# A nanobody at the strand and helix of a KTSC domain

An exposed strand beside a helix poses a mixed chemical problem: a binder must satisfy backbone hydrogen bonds, cover nonpolar surface and accommodate acidic side chains. Here that site belongs to a KTSC domain-containing protein from the Bacteroidota/Chlorobiota group.

Target: MSKEVDSYKLGNIQVIISETDDPNKFNVDCNDGTYHSEFTVRKYEYENYKRHMNQKIKNGYKAQYEEESGDSDNA

Starting nanobody: QVQLVESGGGLVQPGGSLRLSCAASGSISPDNVRGWYRQAPGKQRELVAHIFSDGTARYADSVKGRFTISRDNAKNTVYLQMNSLKPEDTAVYYCNEPPIKERLGMYFYSTRLSSWGQGTQVTVSS

Computed backbone of the complex, before any changes:
Amino acid sequence: MSKEVDSYKLGNIQVIISETDDPNKFNVDCNDGTYHSEFTVRKYEYENYKRHMNQKIKNGYKAQYEEESGDSDNA
Amino acid sequence: QVQLVESGGGLVQPGGSLRLSCAASGSISPDNVRGWYRQAPGKQRELVAHIFSDGTARYADSVKGRFTISRDNAKNTVYLQMNSLKPEDTAVYYCNEPPIKERLGMYFYSTRLSSWGQGTQVTVSS
């Protein structure tokens, strides 16, 4: 695993922020026990717009659950 | 639908090595994540390592530095090189490739996979 920079919870979503090979980007690893999600952010976005990033994470999970209710293979 | 075949398990002494293979056929997504999982008797199945189609790899802390996941895209095959094996690594090893779904710029895959092959047994014993 890349070096962890931050770790916190958004409700049931565990969020882990870690370094990447790109010195200007962090990896964001999210896991709520049912779905795992990963994406990258620019360091300036994490450092200056963390609330917006966290809202994006919540919105993404909400969208995933909405789509999954019509699209699930097995739960 | 992708079809996955695991192979390469066996009996090995502590400190030994094995290389597992996960060959894929059928309907293969260009954006995928393929992972190795293991289940020891009486324990829950756990993620060991996964690799994205671009070669980015991630490892469980318990195997970091000892196991290497790699992929050969021309053969649609993912490998798990297991070195410095310990008795704790004894388990059935499974390969899986959860579908990736994109929502609002995020990529999701289920941590609860329902379709599993028979796996390949790895036994590390002195």

No binder here has been made or tested; all structures and binding effects are predictions. Numbering is sequential along each chain rather than by an antibody scheme, and the parent is the best design so far.

## The strand and helix contacts

The first mutant combines p.Arg58Tyr, p.Leu104Ile and p.Ser114Leu. Binder Arg58, in CDR2, forms salt bridges with target Asp29 and Glu38 and hydrogen-bonds to Asn27. In CDR3, Leu104 rests on target Asn59 and Ala63, while Ser114 grazes target Asn74. The predicted hold on the target is weaker. No reliable pose emerges, but lost charge pairing is a plausible cause.

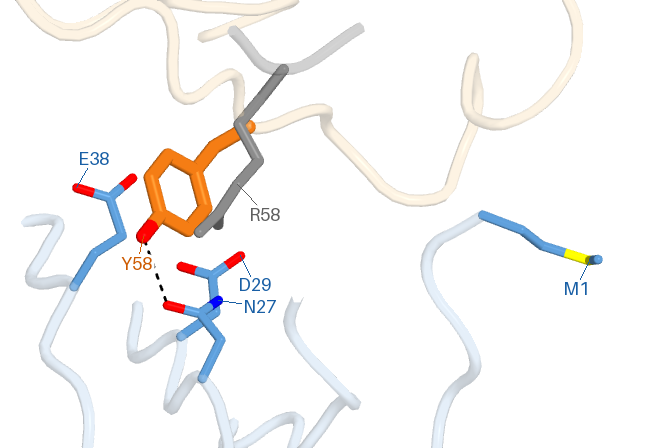
The p.Arg58Tyr site with target Asn27, Asp29 and Glu38 (old side chain gray, new orange, target residues blue). Dashes in these pictures mark polar contacts in a single prediction; some don't hold up in repeat predictions, and the text doesn't count them.

The mutations p.Leu104Arg, p.Ser110Arg and p.Arg112Ser alter residues that meet the target's helix, Tyr35 and Gly33 backbone, respectively. When they are modeled, the complex is destabilized. Its geometry is too uncertain to show why.

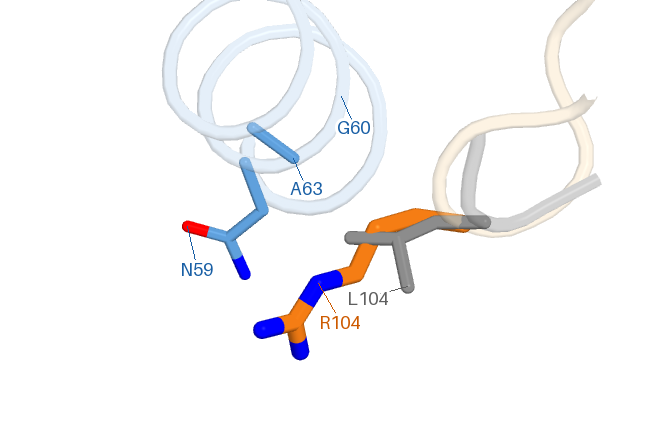
The p.Leu104Arg site with target Asn59, Gly60 and Ala63.

Next come p.Tyr107Lys and p.Tyr109Trp. Binder Tyr107 makes a backbone hydrogen bond to target Ser37, and Tyr109 engages target His36 through backbone and side chain. Relative to the parent, the pair is predicted to favor complex formation strongly, and it is carried forward. The backbone bonds persist, while Trp109 loses a side-chain hydrogen bond but spreads onto target Ser37. The broader ring may cover the strand better, though neither mutation is isolated.

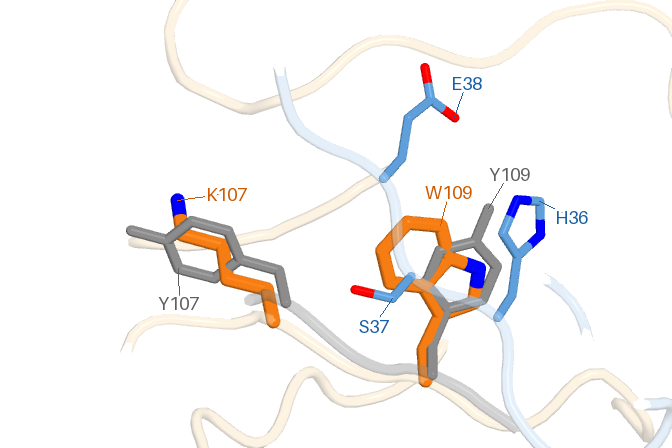
The p.Tyr109Trp and p.Tyr107Lys sites with target His36, Ser37 and Glu38.

With p.Arg103Asn and p.Phe108His, the helix contacts change. Binder Arg103 lies along target Ala63, Gln64 and Glu67 and pairs with Glu68; Phe108 sits among target Ser37, Gly60, Tyr61 and Gln64. Next to the parent, this mutant is expected to bind far worse. It cannot be placed confidently, but smaller polar residues probably cover the helix poorly.

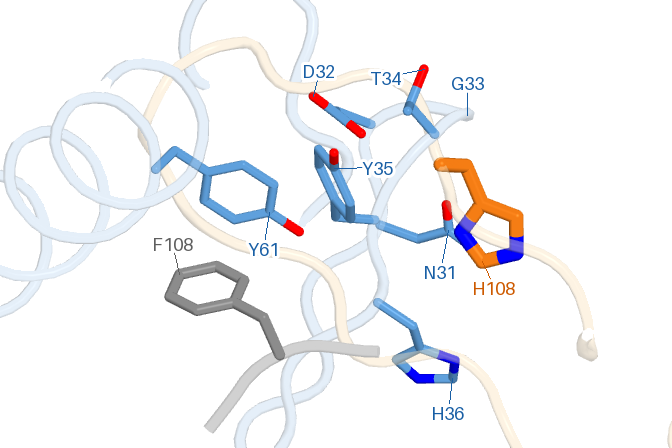
The p.Phe108His site, laid onto the parent's pose, with target Tyr35, His36 and Tyr61.

Another mutant joins p.His50Gln, p.Arg103Lys and p.Trp109Leu. Binder His50 hydrogen-bonds to target Glu38, while Arg103 and Trp109 cover helix and strand. Carrying these, the binder is predicted to bind far worse than the parent. No dependable pose results, and keeping the charge at 103 does not protect this combination.

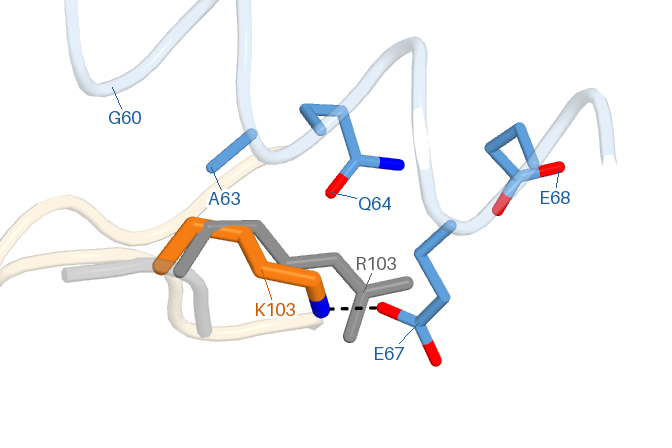
The p.Arg103Lys site with target Ala63, Gln64, Glu67 and Glu68.

## The loop before the strand

The pair p.Trp109Phe and p.Thr111Ser trims the strand-covering ring and a threonine that contacts target Gly33 through His36. Incorporating both is expected to reduce affinity. Backbone pairing survives, but Phe109 touches only target His36, and Ser111 only target Thr34, suggesting a cost from reduced coverage and lost hydrogen bonds.

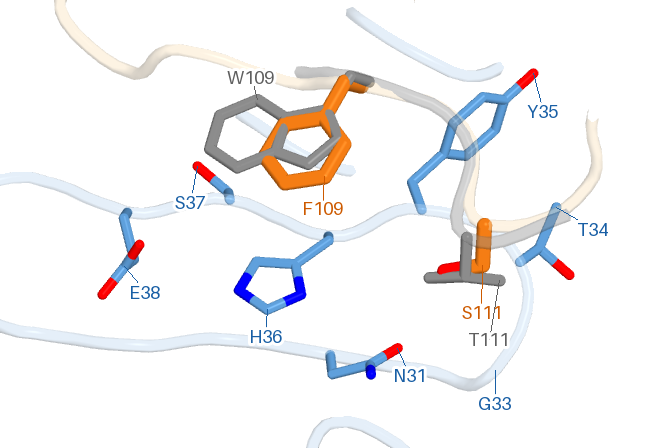
The p.Thr111Ser and p.Trp109Phe sites with target Gly33 through Glu38.

In p.Phe108Leu, p.Thr111Ile and p.Arg112Met, the residues replaced are the ring between strand and helix, the loop-bound threonine and an arginine now without a steady partner. The computed hold is much weaker. With no trustworthy pose, loss of the ring is only a candidate explanation.

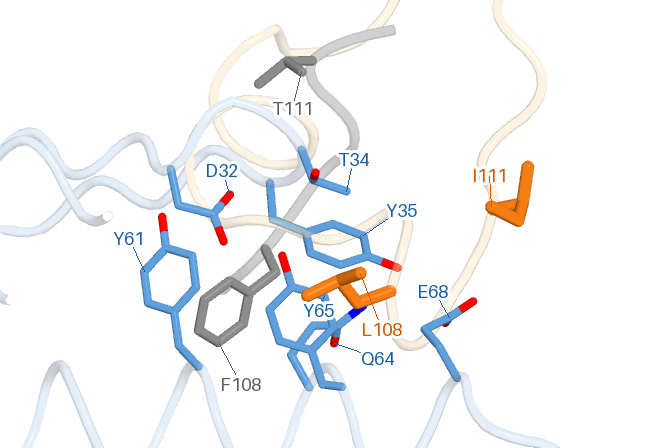
The p.Phe108Leu and p.Thr111Ile sites, laid onto the parent's pose, with target Thr34, Tyr35, Tyr61 and Gln64.

## The periphery and the glutamates

The mutations p.Asp31Asn in CDR1 and p.Ile100Val in CDR3 affect residues with no lasting target contact. In the model, the complex is stabilized, and this mutant becomes the parent. Binder Lys107 gains backbone pairing with target Glu38, which Trp109 now also touches, while some packing on target Asp29 and Ala63 is lost. Neither new residue engages the target, so the effect may be indirect.

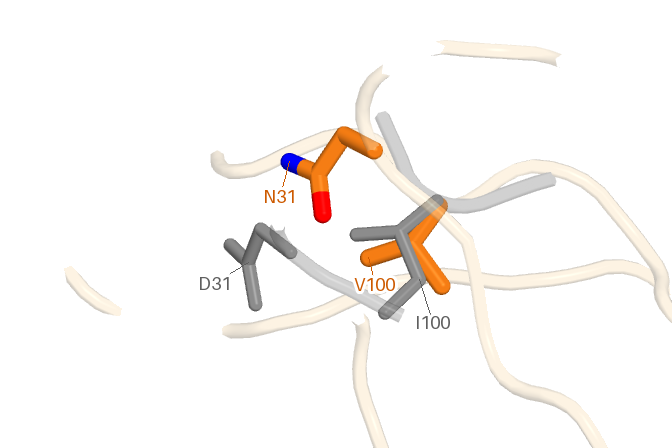
The p.Asp31Asn and p.Ile100Val sites, with no target residue close enough to draw.

Next, p.His50Glu and p.Lys101Asp replace residues that only brush the target, the former at Glu38 and the latter at Gln64 and Glu68. Relative to the parent, they strongly disfavor the modeled complex. The pose is unresolved, but repulsion between carboxylates is a likely reason.

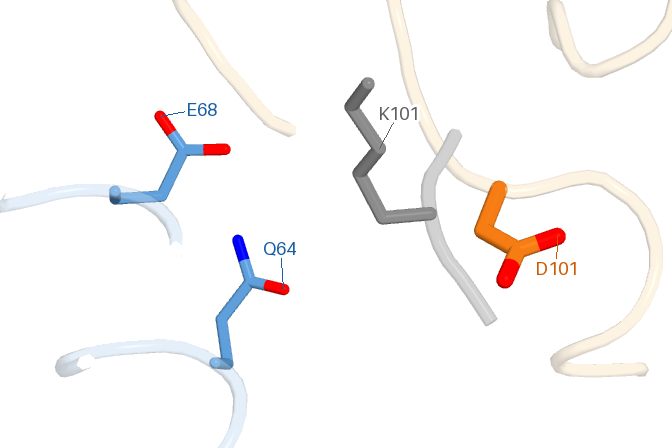
The p.Lys101Asp site, laid onto the parent's pose, with target Gln64 and Glu68.

The following mutant carries p.Lys107Leu and p.Ser114Ala. Binder Lys107 makes backbone bonds to target Ser37 and Glu38; Ser114 has no steady partner. Next to the parent, predicted binding is far worse. Leu107 keeps those bonds, so the contacts explain little; losing positive charge near target Glu38 may matter.

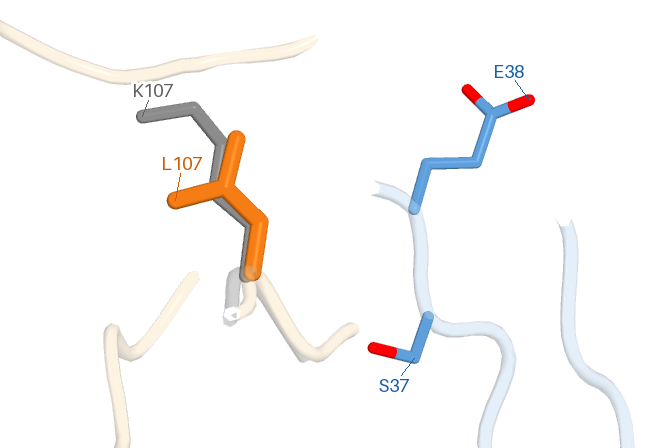
The p.Lys107Leu site with target Ser37 and Glu38.

The set p.Ile28Thr, p.Pro98Ala and p.Leu113Lys changes residues that make no consistent contact. Carrying it, the binder is expected to bind better, and all three mutations are retained. Lys113 forms a salt bridge with target Glu68, a plausible but unisolated source of the gain. Binder Ser110 also bonds to the target Thr34 backbone as Thr111 loosens from that loop.

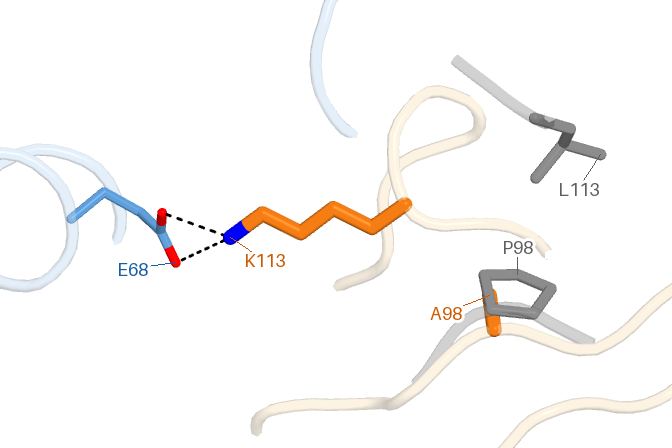
The p.Leu113Lys and p.Pro98Ala sites with target Glu68, the old binder laid onto the new pose.

## Where strand meets helix

The mutations p.Phe52His, p.Arg58Lys and p.Arg103Tyr replace a ring against target Glu38, the partner of target Asp29 and Glu38, and the arginine along the helix. Incorporating them leaves predicted affinity about the same, and the parent stays. His52 hydrogen-bonds to target Glu38, Lys58 keeps the salt bridges, and Tyr103 lies on target Asn59, Gly60 and Ala63. The new contacts may roughly balance the old.

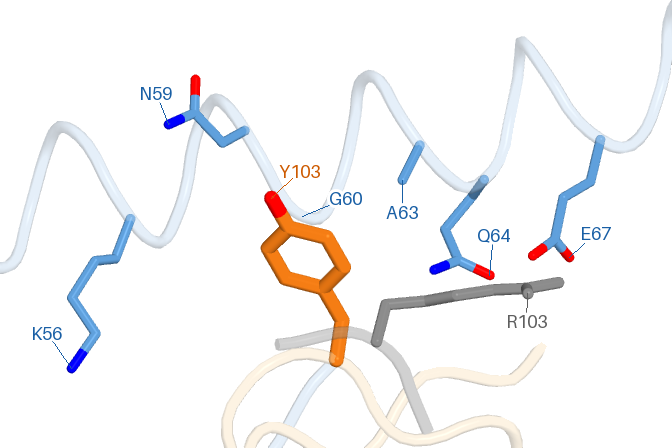
The p.Arg103Tyr site with target Asn59, Gly60, Ala63 and Gln64.

With p.Leu104Phe, p.Lys107His and p.Trp109Val, the affected residues touch target Asn59 and the strand from His36 to Glu38. The predicted hold is far weaker. No pose is convincing, although the result fits a need for charge at 107 or a broad ring at 109.

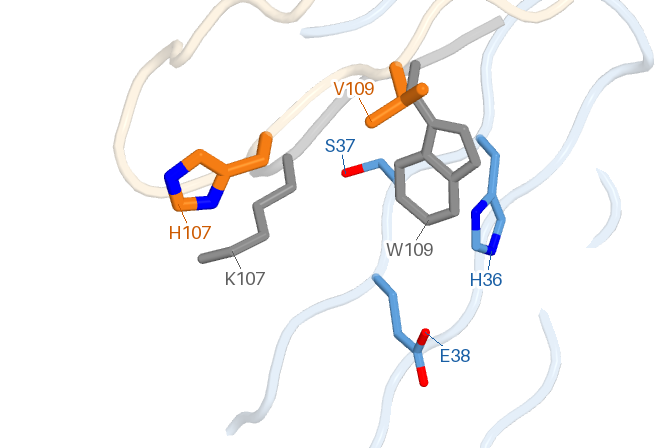
The p.Trp109Val and p.Lys107His sites with target His36, Ser37 and Glu38.

The pair p.Lys107Ser and p.Phe108Thr shortens the strand-paired lysine and its aromatic neighbor. When it is modeled, the complex is greatly destabilized. Ser107 keeps its backbone bond to target Glu38 but not Ser37. Thr108 hydrogen-bonds to target Ser37 yet no longer reaches Gly60 or Tyr61, probably a poor exchange for aromatic packing.

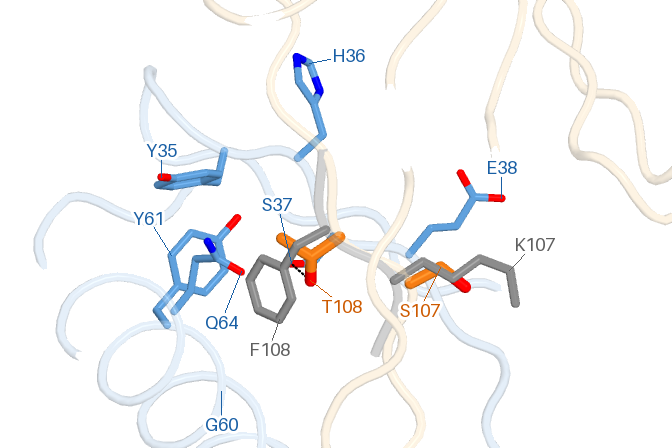
The p.Phe108Thr and p.Lys107Ser sites with target Ser37, Glu38, Gly60 and Tyr61.

Next are p.Arg103Glu and p.Met106Asp. Binder Arg103 lies against target Glu67, and Met106 nestles among target Phe39, Lys56, Ile57 and Tyr61. Relative to the parent, the pair is predicted to disfavor complex formation strongly. No reliable structure emerges, but one carboxylate would face an acid and the other a largely nonpolar pocket.

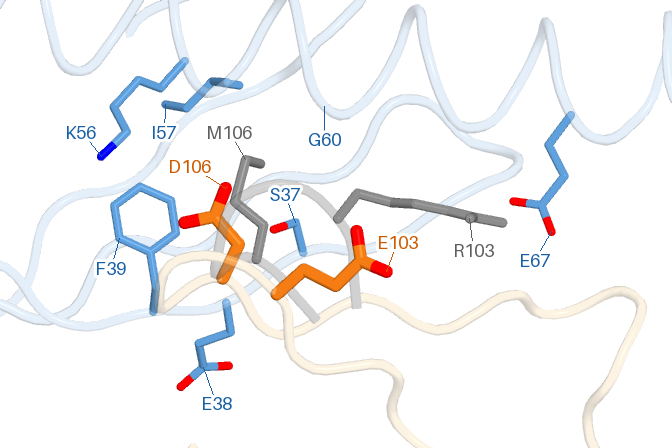
The p.Met106Asp and p.Arg103Glu sites with target Phe39, Ile57 and Glu67.

## The C-terminal side of CDR3

In p.Thr111Leu, p.Arg112Asp and p.Ser114Ala, only the threonine has a contact, a glancing one with target His36. Next to the parent, this mutant is predicted to bind better, and it is carried forward. Leu111 settles against target His36, while Asp112 and Ala114 lack steady partners. Added nonpolar contact may help, but the credit cannot be divided.

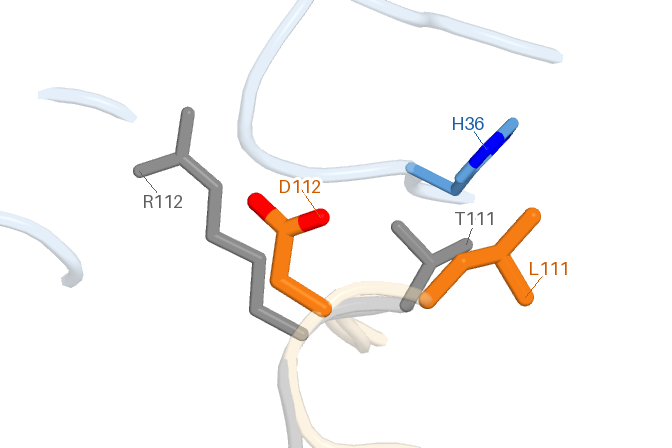
The p.Thr111Leu and p.Arg112Asp sites with target His36.

The mutations p.Met106His, p.Trp109Asn and p.Lys113Trp replace the pocket methionine, the strand-covering ring and the partner of target Glu68. Carrying them, the binder is expected to bind far worse. His106 misses target Tyr61, Asn109 hydrogen-bonds to target His36 without covering the strand, and Trp113 trades the salt bridge for contact with target Tyr35. Each loss may contribute.

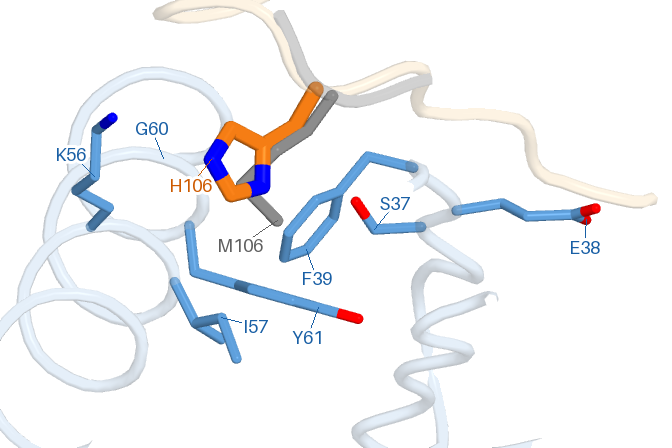
The p.Met106His site with target Phe39, Lys56, Ile57 and Tyr61.

## The whole interface

The best design, predicted to bind far better than the start, carries p.Ile28Thr, p.Asp31Asn, p.Pro98Ala, p.Ile100Val, p.Tyr107Lys, p.Tyr109Trp, p.Thr111Leu, p.Arg112Asp, p.Leu113Lys and p.Ser114Ala.

Its sequence: QVQLVESGGGLVQPGGSLRLSCAASGSTSPNNVRGWYRQAPGKQRELVAHIFSDGTARYADSVKGRFTISRDNAKNTVYLQMNSLKPEDTAVYYCNEAPVKERLGMKFWSLDKASWGQGTQVTVSS

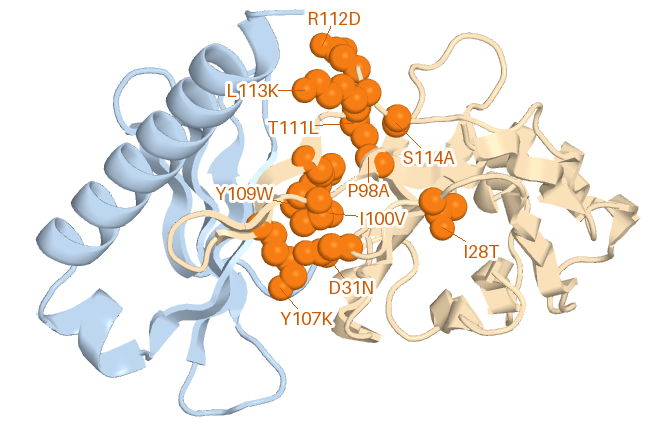
The final complex, target pale blue and binder pale orange, with side chains that differ from the start as orange spheres.

Because mutations come in groups, preferences at single positions remain inferences. The predictions favor a CDR3 that pairs its backbone with the target strand at binder positions 107 and 109, carrying lysine and tryptophan there. They favor nonpolar Met106 and aromatic Phe108 between strand and helix, and Leu111 against target His36.

Around this core, they favor positive charge at binder 58 and 113, facing target Asp29, Glu38 and Glu68, and a large residue at binder 103, where tyrosine can stand in for arginine in one combination. They disfavor combinations that shrink the rings at 108 or 109, remove Lys107, make 106 polar, or put acids at 50, 101 or 103, beside the target's glutamates.